Scientist: This site on a Campylobacter beta-lactamase mixes acidic side chains, exposed backbone and hydrophobic patches. How does a nanobody cover the greasy parts without stranding the polar groups beside them?

The target sequence is: MRAVSRGEWANAVQYFTAACYNYNDNEAGSCKELGVIYEYGKGGAGPQRVKKNDALSKQAYAQCCKKSGGLMRECCKKVGK

The starting nanobody is: QVQLQESGGGLVQAGGSLRLSCATSTHLSRILKAAWFRQAPGKEREFVAVLELSSGSTDYANSVKNRFTISRDNAKNTVYLQMNSLKPEDTAVYYCAALVRRRYGGYSYESLNWGQGTQVTVSS

Co-folded model of the target and the binder:
């Protein structure tokens, strides 16, 4: 289940980036969602497009793994942990 | 925001047992995963055990397999860690963690919540 299915991908990235990289460890899930968006790219050619970005995807998955204390295994596997 | 409170820590002789409790401020049906972590002095916080609440599936760190058991009591909204055959190396502050589905600002995502910890000291 995705956070929003309305196709507002650029808005979702803005929200998840702020949540993922704040000081609070309670947002590991936001990092996971961000990692997925950058891994695949979303929104086609539309105004809410987010281009695939492997570097930002790996960064987000690494933050997910760290914030979750390793609990979110899917994130940790993405970065070899 | 889900609140977690650990209890049941204390001083115990090597070879002994303790049961830790983690009381949650919400129904366990709202929790996706519950877990225990520990942090010894001068070390990073490390994974101990996890329970996936919908499936009942569990997993454990190698250092605690066959000695520790994670479990739950839905009626009491409590997750447990039964610790048997304790060793001095198990001395640490033990933290409960819970992964819950949260909705905020039209987005649905997973939020990981931490308790404040309970001290376990295993003497030789």
């Amino acid at each position: 289940m995705r956070a929003v299915s309305r196709g507002e991908w650029a808005n979702a990235v803005q929200y998840f980036t702020a949540a993922c990289y704040n000081y609070n460890d309670n947002e590991a899930g936001s990092c996971k969602e961000l990692g997925v968006i950058y891994e695949y790219g979303k929104g086609g050619a539309g105004p809410q497009r987010v281009k695939k970005n492997d570097a930002l995807s790996k960064q987000a998955y690494a933050q997910c793994c760290k914030k979750s204390g390793g609990l979110m295994r899917e994130c940790c596997k993405k970065v070899g942990k | 925001q889900v609140q977690l409170q650990e209890s049941g820590g204390g001083l115990v002789q090597a070879g002994g047992s303790l049961r830790l409790s983690c009381a949650t401020s919400t129904h366990l049906s709202r929790i996706l995963k519950a877990a225990w972590f520990r942090q010894a002095p001068g070390k990073e916080r490390e994974f101990v055990a996890v329970l996936e609440l919908s499936s009942g599936s569990t997993d454990y760190a190698n250092s605690v397999k066959n000695r520790f058991t994670i479990s739950r009591d839905n009626a009491k909204n409590t997750v447990y860690l039964q610790m048997n055959s304790l060793k001095p190396e198990d001395t640490a502050v033990y933290y409960c963690a819970a992964l819950v589905r949260r909705r905020y600002g039209g987005y649905s995502y997973e939020s990981l919540n931490w308790g404040q910890g309970t001290q376990v000291t295993v003497s030789s």

Colleague: Each structure and change in binding here is a prediction, not a measurement. Numbering runs sequentially along each chain, with no antibody scheme.

Scientist: Take E110L in the binder's CDR3. E110 makes a backbone hydrogen bond with target G29 but sits near the like-charged E74. What happens?

Colleague: The candidate scores below the start. It has no reliable pose, so contacts cannot tell us why.

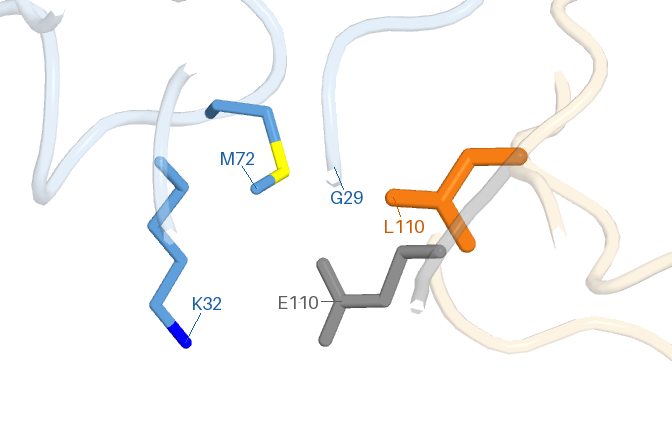
E110L beside target G29, K32 and M72, with the old side chain gray, the new one orange and target residues blue. Here and below, any dashes link polar atoms that lie close in one sampled model; the text counts only contacts that most of the models share.

Scientist: What about A35L in CDR1, where alanine rests against target L71?

Colleague: That is computed to be unfavorable, and the binder's placement becomes uncertain. There may be too little room for leucine.

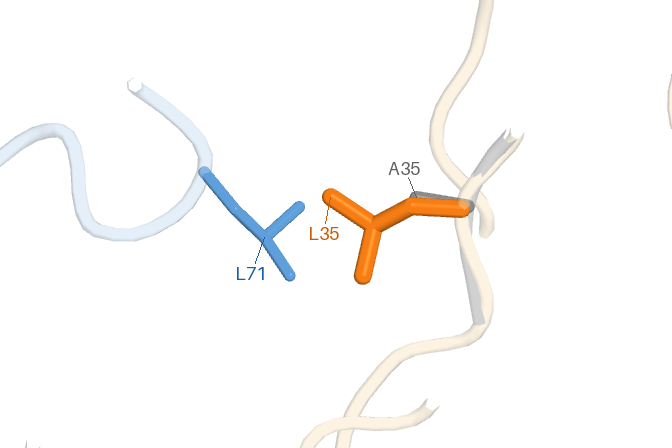
A35L with target L71, overlaid on the earlier pose.

Scientist: R102 in CDR3 forms a salt bridge with target E27. How does R102G fare?

Colleague: It scores about level and is not kept. The bridge goes, the pose shifts, and binder F37 reaches target L71, which may compensate.

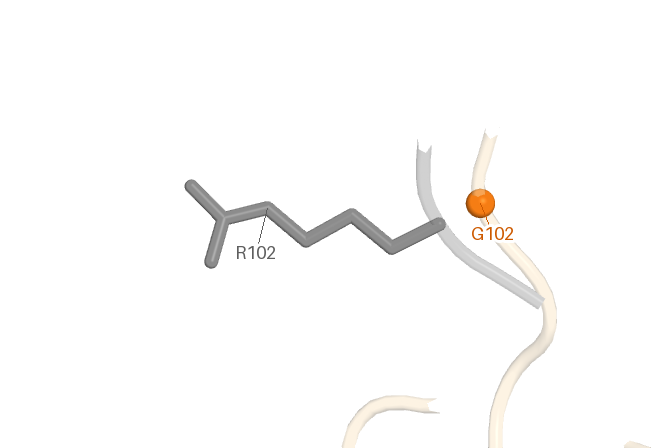
R102G, with the old binder overlaid on the new pose.

Scientist: And E110Y, back at the glutamate near target G29 and E74?

Colleague: The score hardly moves, so the start remains the current lead. Tyrosine only grazes target N26 and E27 in a shifted pose. Binder K33 gains target M72, binder F37 trades target G69 for G70 and L71, and binder V50 loses L71. These changes may cancel out.

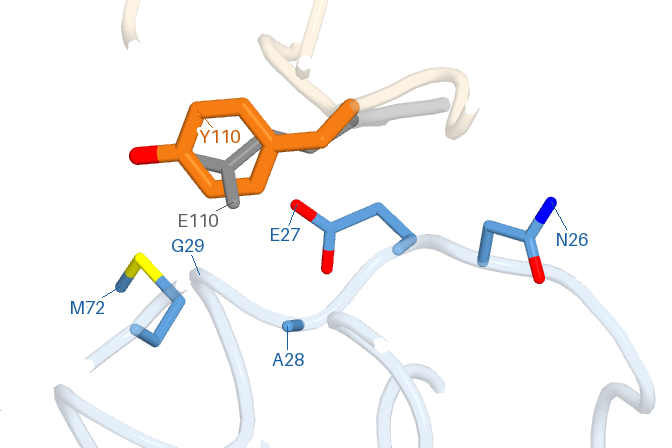
E110Y in the new pose, with target N26, E27, G29 and M72.

Scientist: S111 in CDR3 hydrogen-bonds to the backbone of target N26. What does S111Y do?

Colleague: It is inferior by the score, with no dependable pose. A bulky ring probably fits poorly so close to the target's backbone.

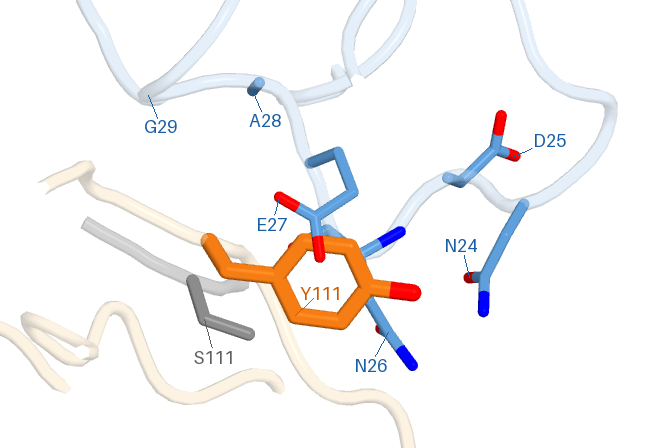
S111Y overlaid on the earlier pose, with target N24 through G29.

Scientist: Suppose S108D and E110Q come together in CDR3. S108 touches target A3, and E110 bonds to target G29.

Colleague: The pair scores below the current lead. The complex is too uncertain to interpret, and neither edit can be blamed alone.

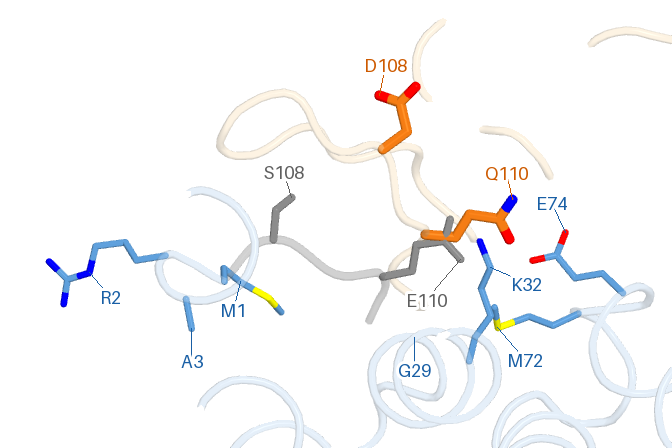
S108D and E110Q with target R2, A3, G29 and E74.

Scientist: What about E110R with N113H? E110 lies near target E74, while N113, also in CDR3, only brushes target N26.

Colleague: Together they are computed to be unfavorable, and no clear pose emerges. Reversing the charge near E74 sounds attractive, but its effect cannot be separated from the histidine's.

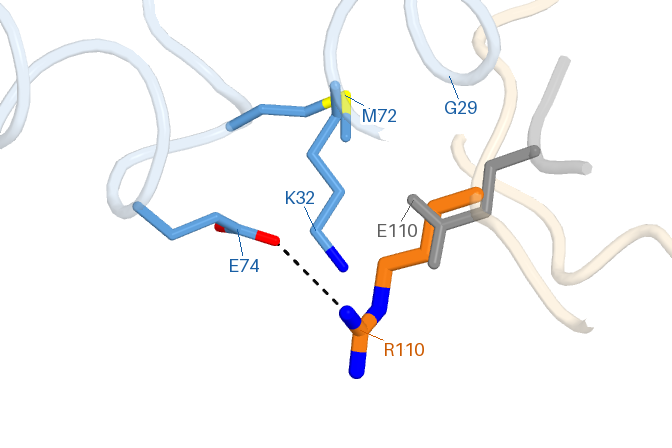
E110R with target G29, K32, M72 and E74.

Scientist: Y107 in CDR3 lies against target V4, A12 and F16. Does Y107F, which removes its hydroxyl, matter?

Colleague: It is roughly a tie by the score, so tyrosine stays. Phenylalanine contacts target E8, W9 and A12, suggesting that the ring can serve here without the hydroxyl.

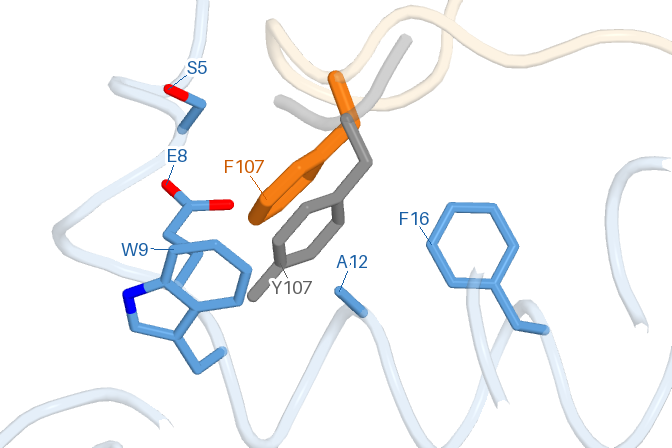
Y107F in the new pose, with target E8, W9, A12 and F16.

Scientist: Consider L99F with Y109I, both in CDR3. L99 touches target M72, while Y109 touches target Y15 and F16 and hydrogen-bonds to Y15 and E27.

Colleague: This candidate is inferior by the score and cannot be placed reliably. Losing tyrosine's ring and hydrogen bonds could be responsible, but so could crowding at 99.

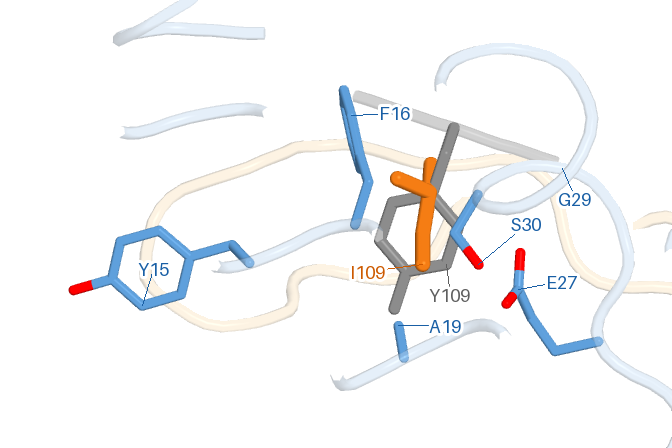
Y109I with target Y15, F16, E27 and S30.

Scientist: And Y104R with L112V, in the same loop? Y104 leans on target Y15. L112 touches target S68 and shares a backbone hydrogen bond with N26.

Colleague: The candidate scores far above the start and becomes the current lead. R104 forms a salt bridge with target E27, touches Y23 and makes a backbone hydrogen bond with Y15. V112 keeps leucine's contacts and adds target L71. Binder F37, S108 and Y109 also gain target L71, R2 and S30, respectively. Charge pairing and closer hydrophobic packing are both plausible causes, but neither edit is isolated.

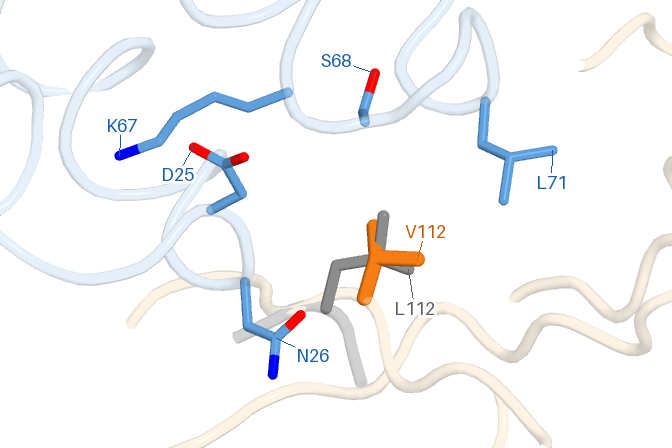
L112V with target N26, S68 and L71.

Scientist: Binder S108 now rests against target R2. What comes of S108R?

Colleague: It is computed to be unfavorable. The arginine touches target M1 instead, and binder Y109 loses its packing and hydrogen bond with target Y15. Repulsion from target R2 may displace the loop.

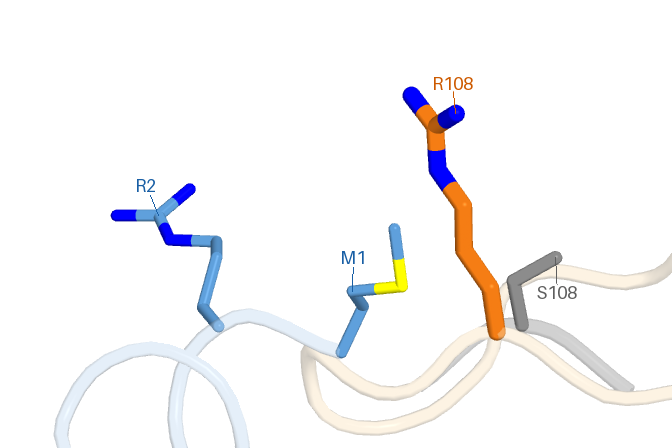
S108R with target M1 and R2.

Scientist: Binder Y107 now contacts target A3, A12, Y15 and F16. How about Y107I?

Colleague: That scores far below the current lead, with no trustworthy pose. Since phenylalanine is tolerated in the starting design, this patch probably needs a broad aromatic ring rather than just a hydrophobic side chain.

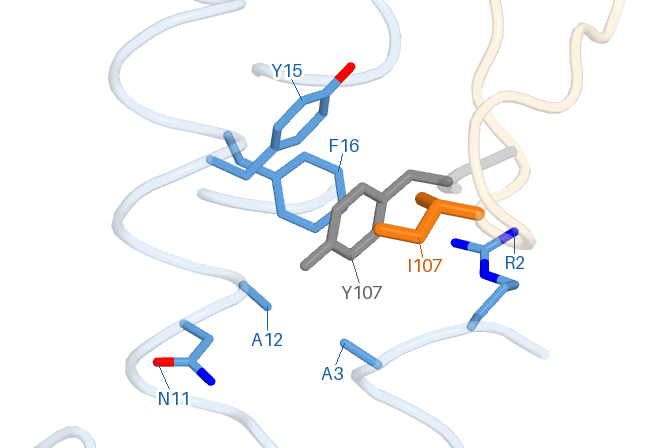
Y107I overlaid on the earlier pose, with target A3, A12, Y15 and F16.

Scientist: What about S111N, at the serine bonded to the backbone of target N26?

Colleague: It is superior by the score and is carried forward. Asparagine hydrogen-bonds to the backbone of target N26, A28 and G29, and lies against E27 and G29. Its compact amide, both donor and acceptor, seems to suit this stretch as tyrosine does not. Binder R104 also gains a salt bridge with target D25, and binder V112 reaches target M72, although binder Y109 loses target Y15.

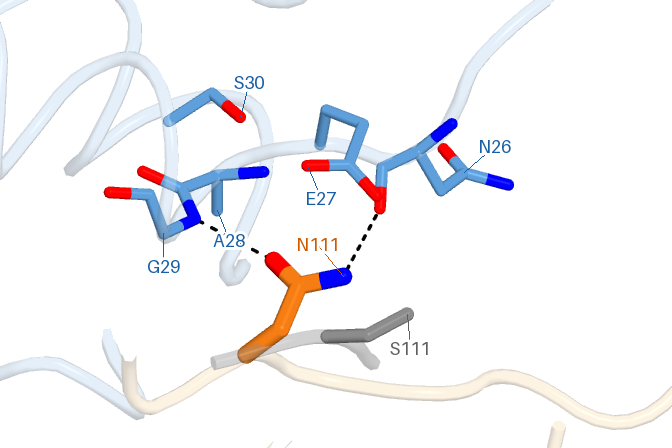
S111N with target N26 through S30.

Scientist: Binder Y109 now touches target F16, E27, G29 and E33, and hydrogen-bonds to E27. What does Y109S do?

Colleague: The edit is computed to be strongly unfavorable. Serine keeps only target G29, and binder N111 loses its bond to target N26. The large ring likely both fills this space and steadies the loop.

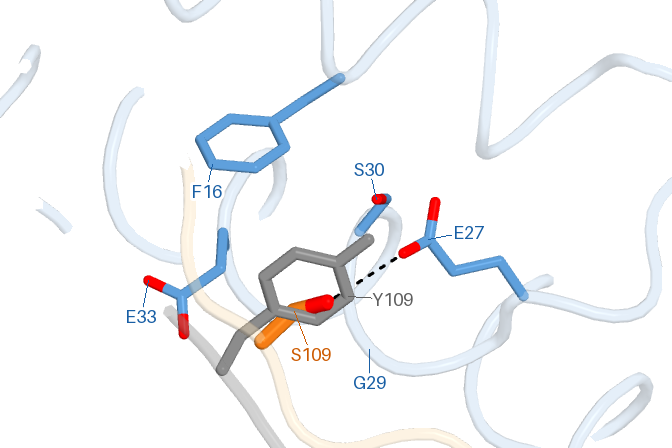
Y109S with target F16, E27, G29 and E33.

Scientist: V100 in CDR3 has no consistent contact with the target. And V100G?

Colleague: It scores above the current lead and takes its place. Glycine makes no lasting contact either, so contacts do not explain the gain. It might let the loop bend more easily.

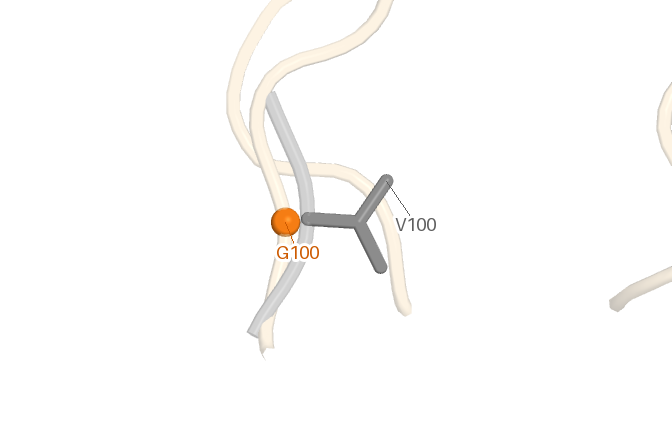
V100G, with no target residue near enough to draw.

Scientist: S57 in CDR2 also lacks a stable target contact. How does S57R compare?

Colleague: It scores about the same and is not adopted. Arginine finds no regular partner, so this position probably lies outside the interface.

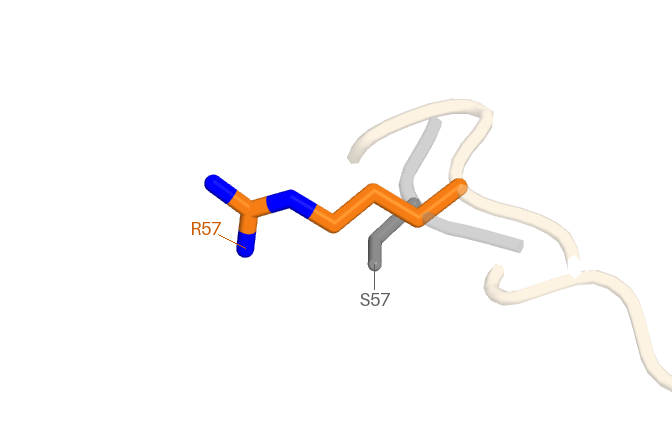
S57R, with no target residue near enough to draw.

Scientist: Binder R104 forms salt bridges with target D25 and E27, and both touches and hydrogen-bonds to Y15. What about R104L?

Colleague: The score is essentially unchanged, and arginine stays. Leucine keeps only the packing against target Y15, and binder Y109 and N111 lose target E27. However, the binder's framework R45 now pairs with target D25, and its W114 gains contacts with target D25 and N26. These may compensate, so the bridges from 104 appear replaceable.

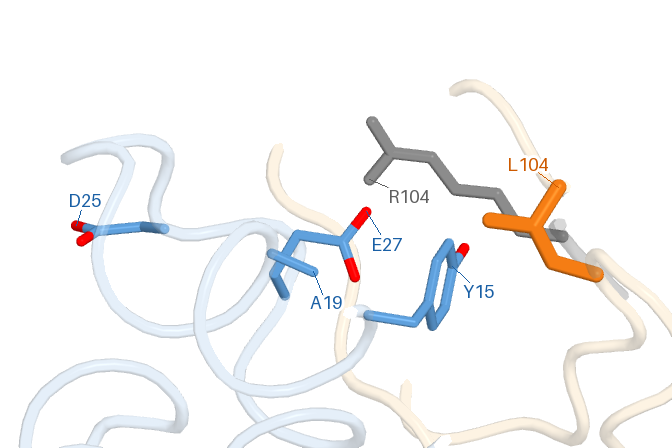
R104L with target Y15, A19, D25 and E27.

Scientist: Which design comes out best overall?

Colleague: The one carrying V100G, Y104R, S111N and L112V. It scores far above the start, and its interface is predicted with confidence.

Its sequence is: QVQLQESGGGLVQAGGSLRLSCATSTHLSRILKAAWFRQAPGKEREFVAVLELSSGSTDYANSVKNRFTISRDNAKNTVYLQMNSLKPEDTAVYYCAALGRRRRGGYSYENVNWGQGTQVTVSS

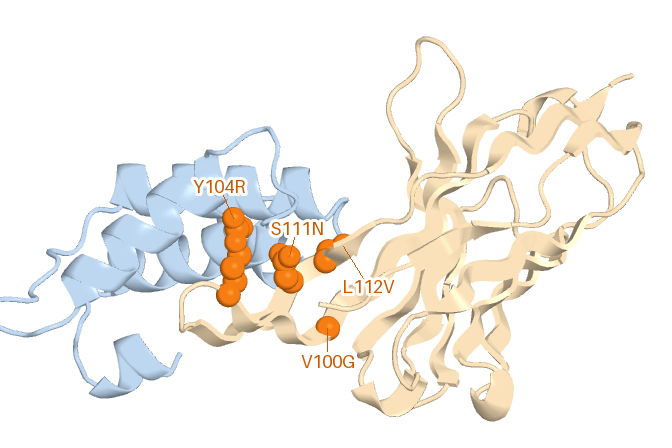
The final complex, with the target pale blue, the binder pale orange and side chains that differ from the start as orange spheres.

Scientist: So what does this target want from a binder?

Colleague: The predictions favor an interface carried mainly by CDR3. They favor an aromatic ring at binder 107 against target A12, Y15 and F16, and tyrosine at binder 109 spanning target F16 and E27. A compact amide at binder 111 suits the backbone of target N26, A28 and G29. Binder A35, F37 and V112 supply hydrophobic cover around target L71, and glycine is preferred over valine at binder 100.

Binder R102 and R104 meet the target's acidic patch, though each can be replaced in one candidate with little predicted cost. No substitution tried at binder 110 improves the score, despite the like charge nearby. The predictions argue against extra bulk at binder 35, a large ring at 111, arginine at 108 and, above all, losing the aromatic ring at 107 or 109.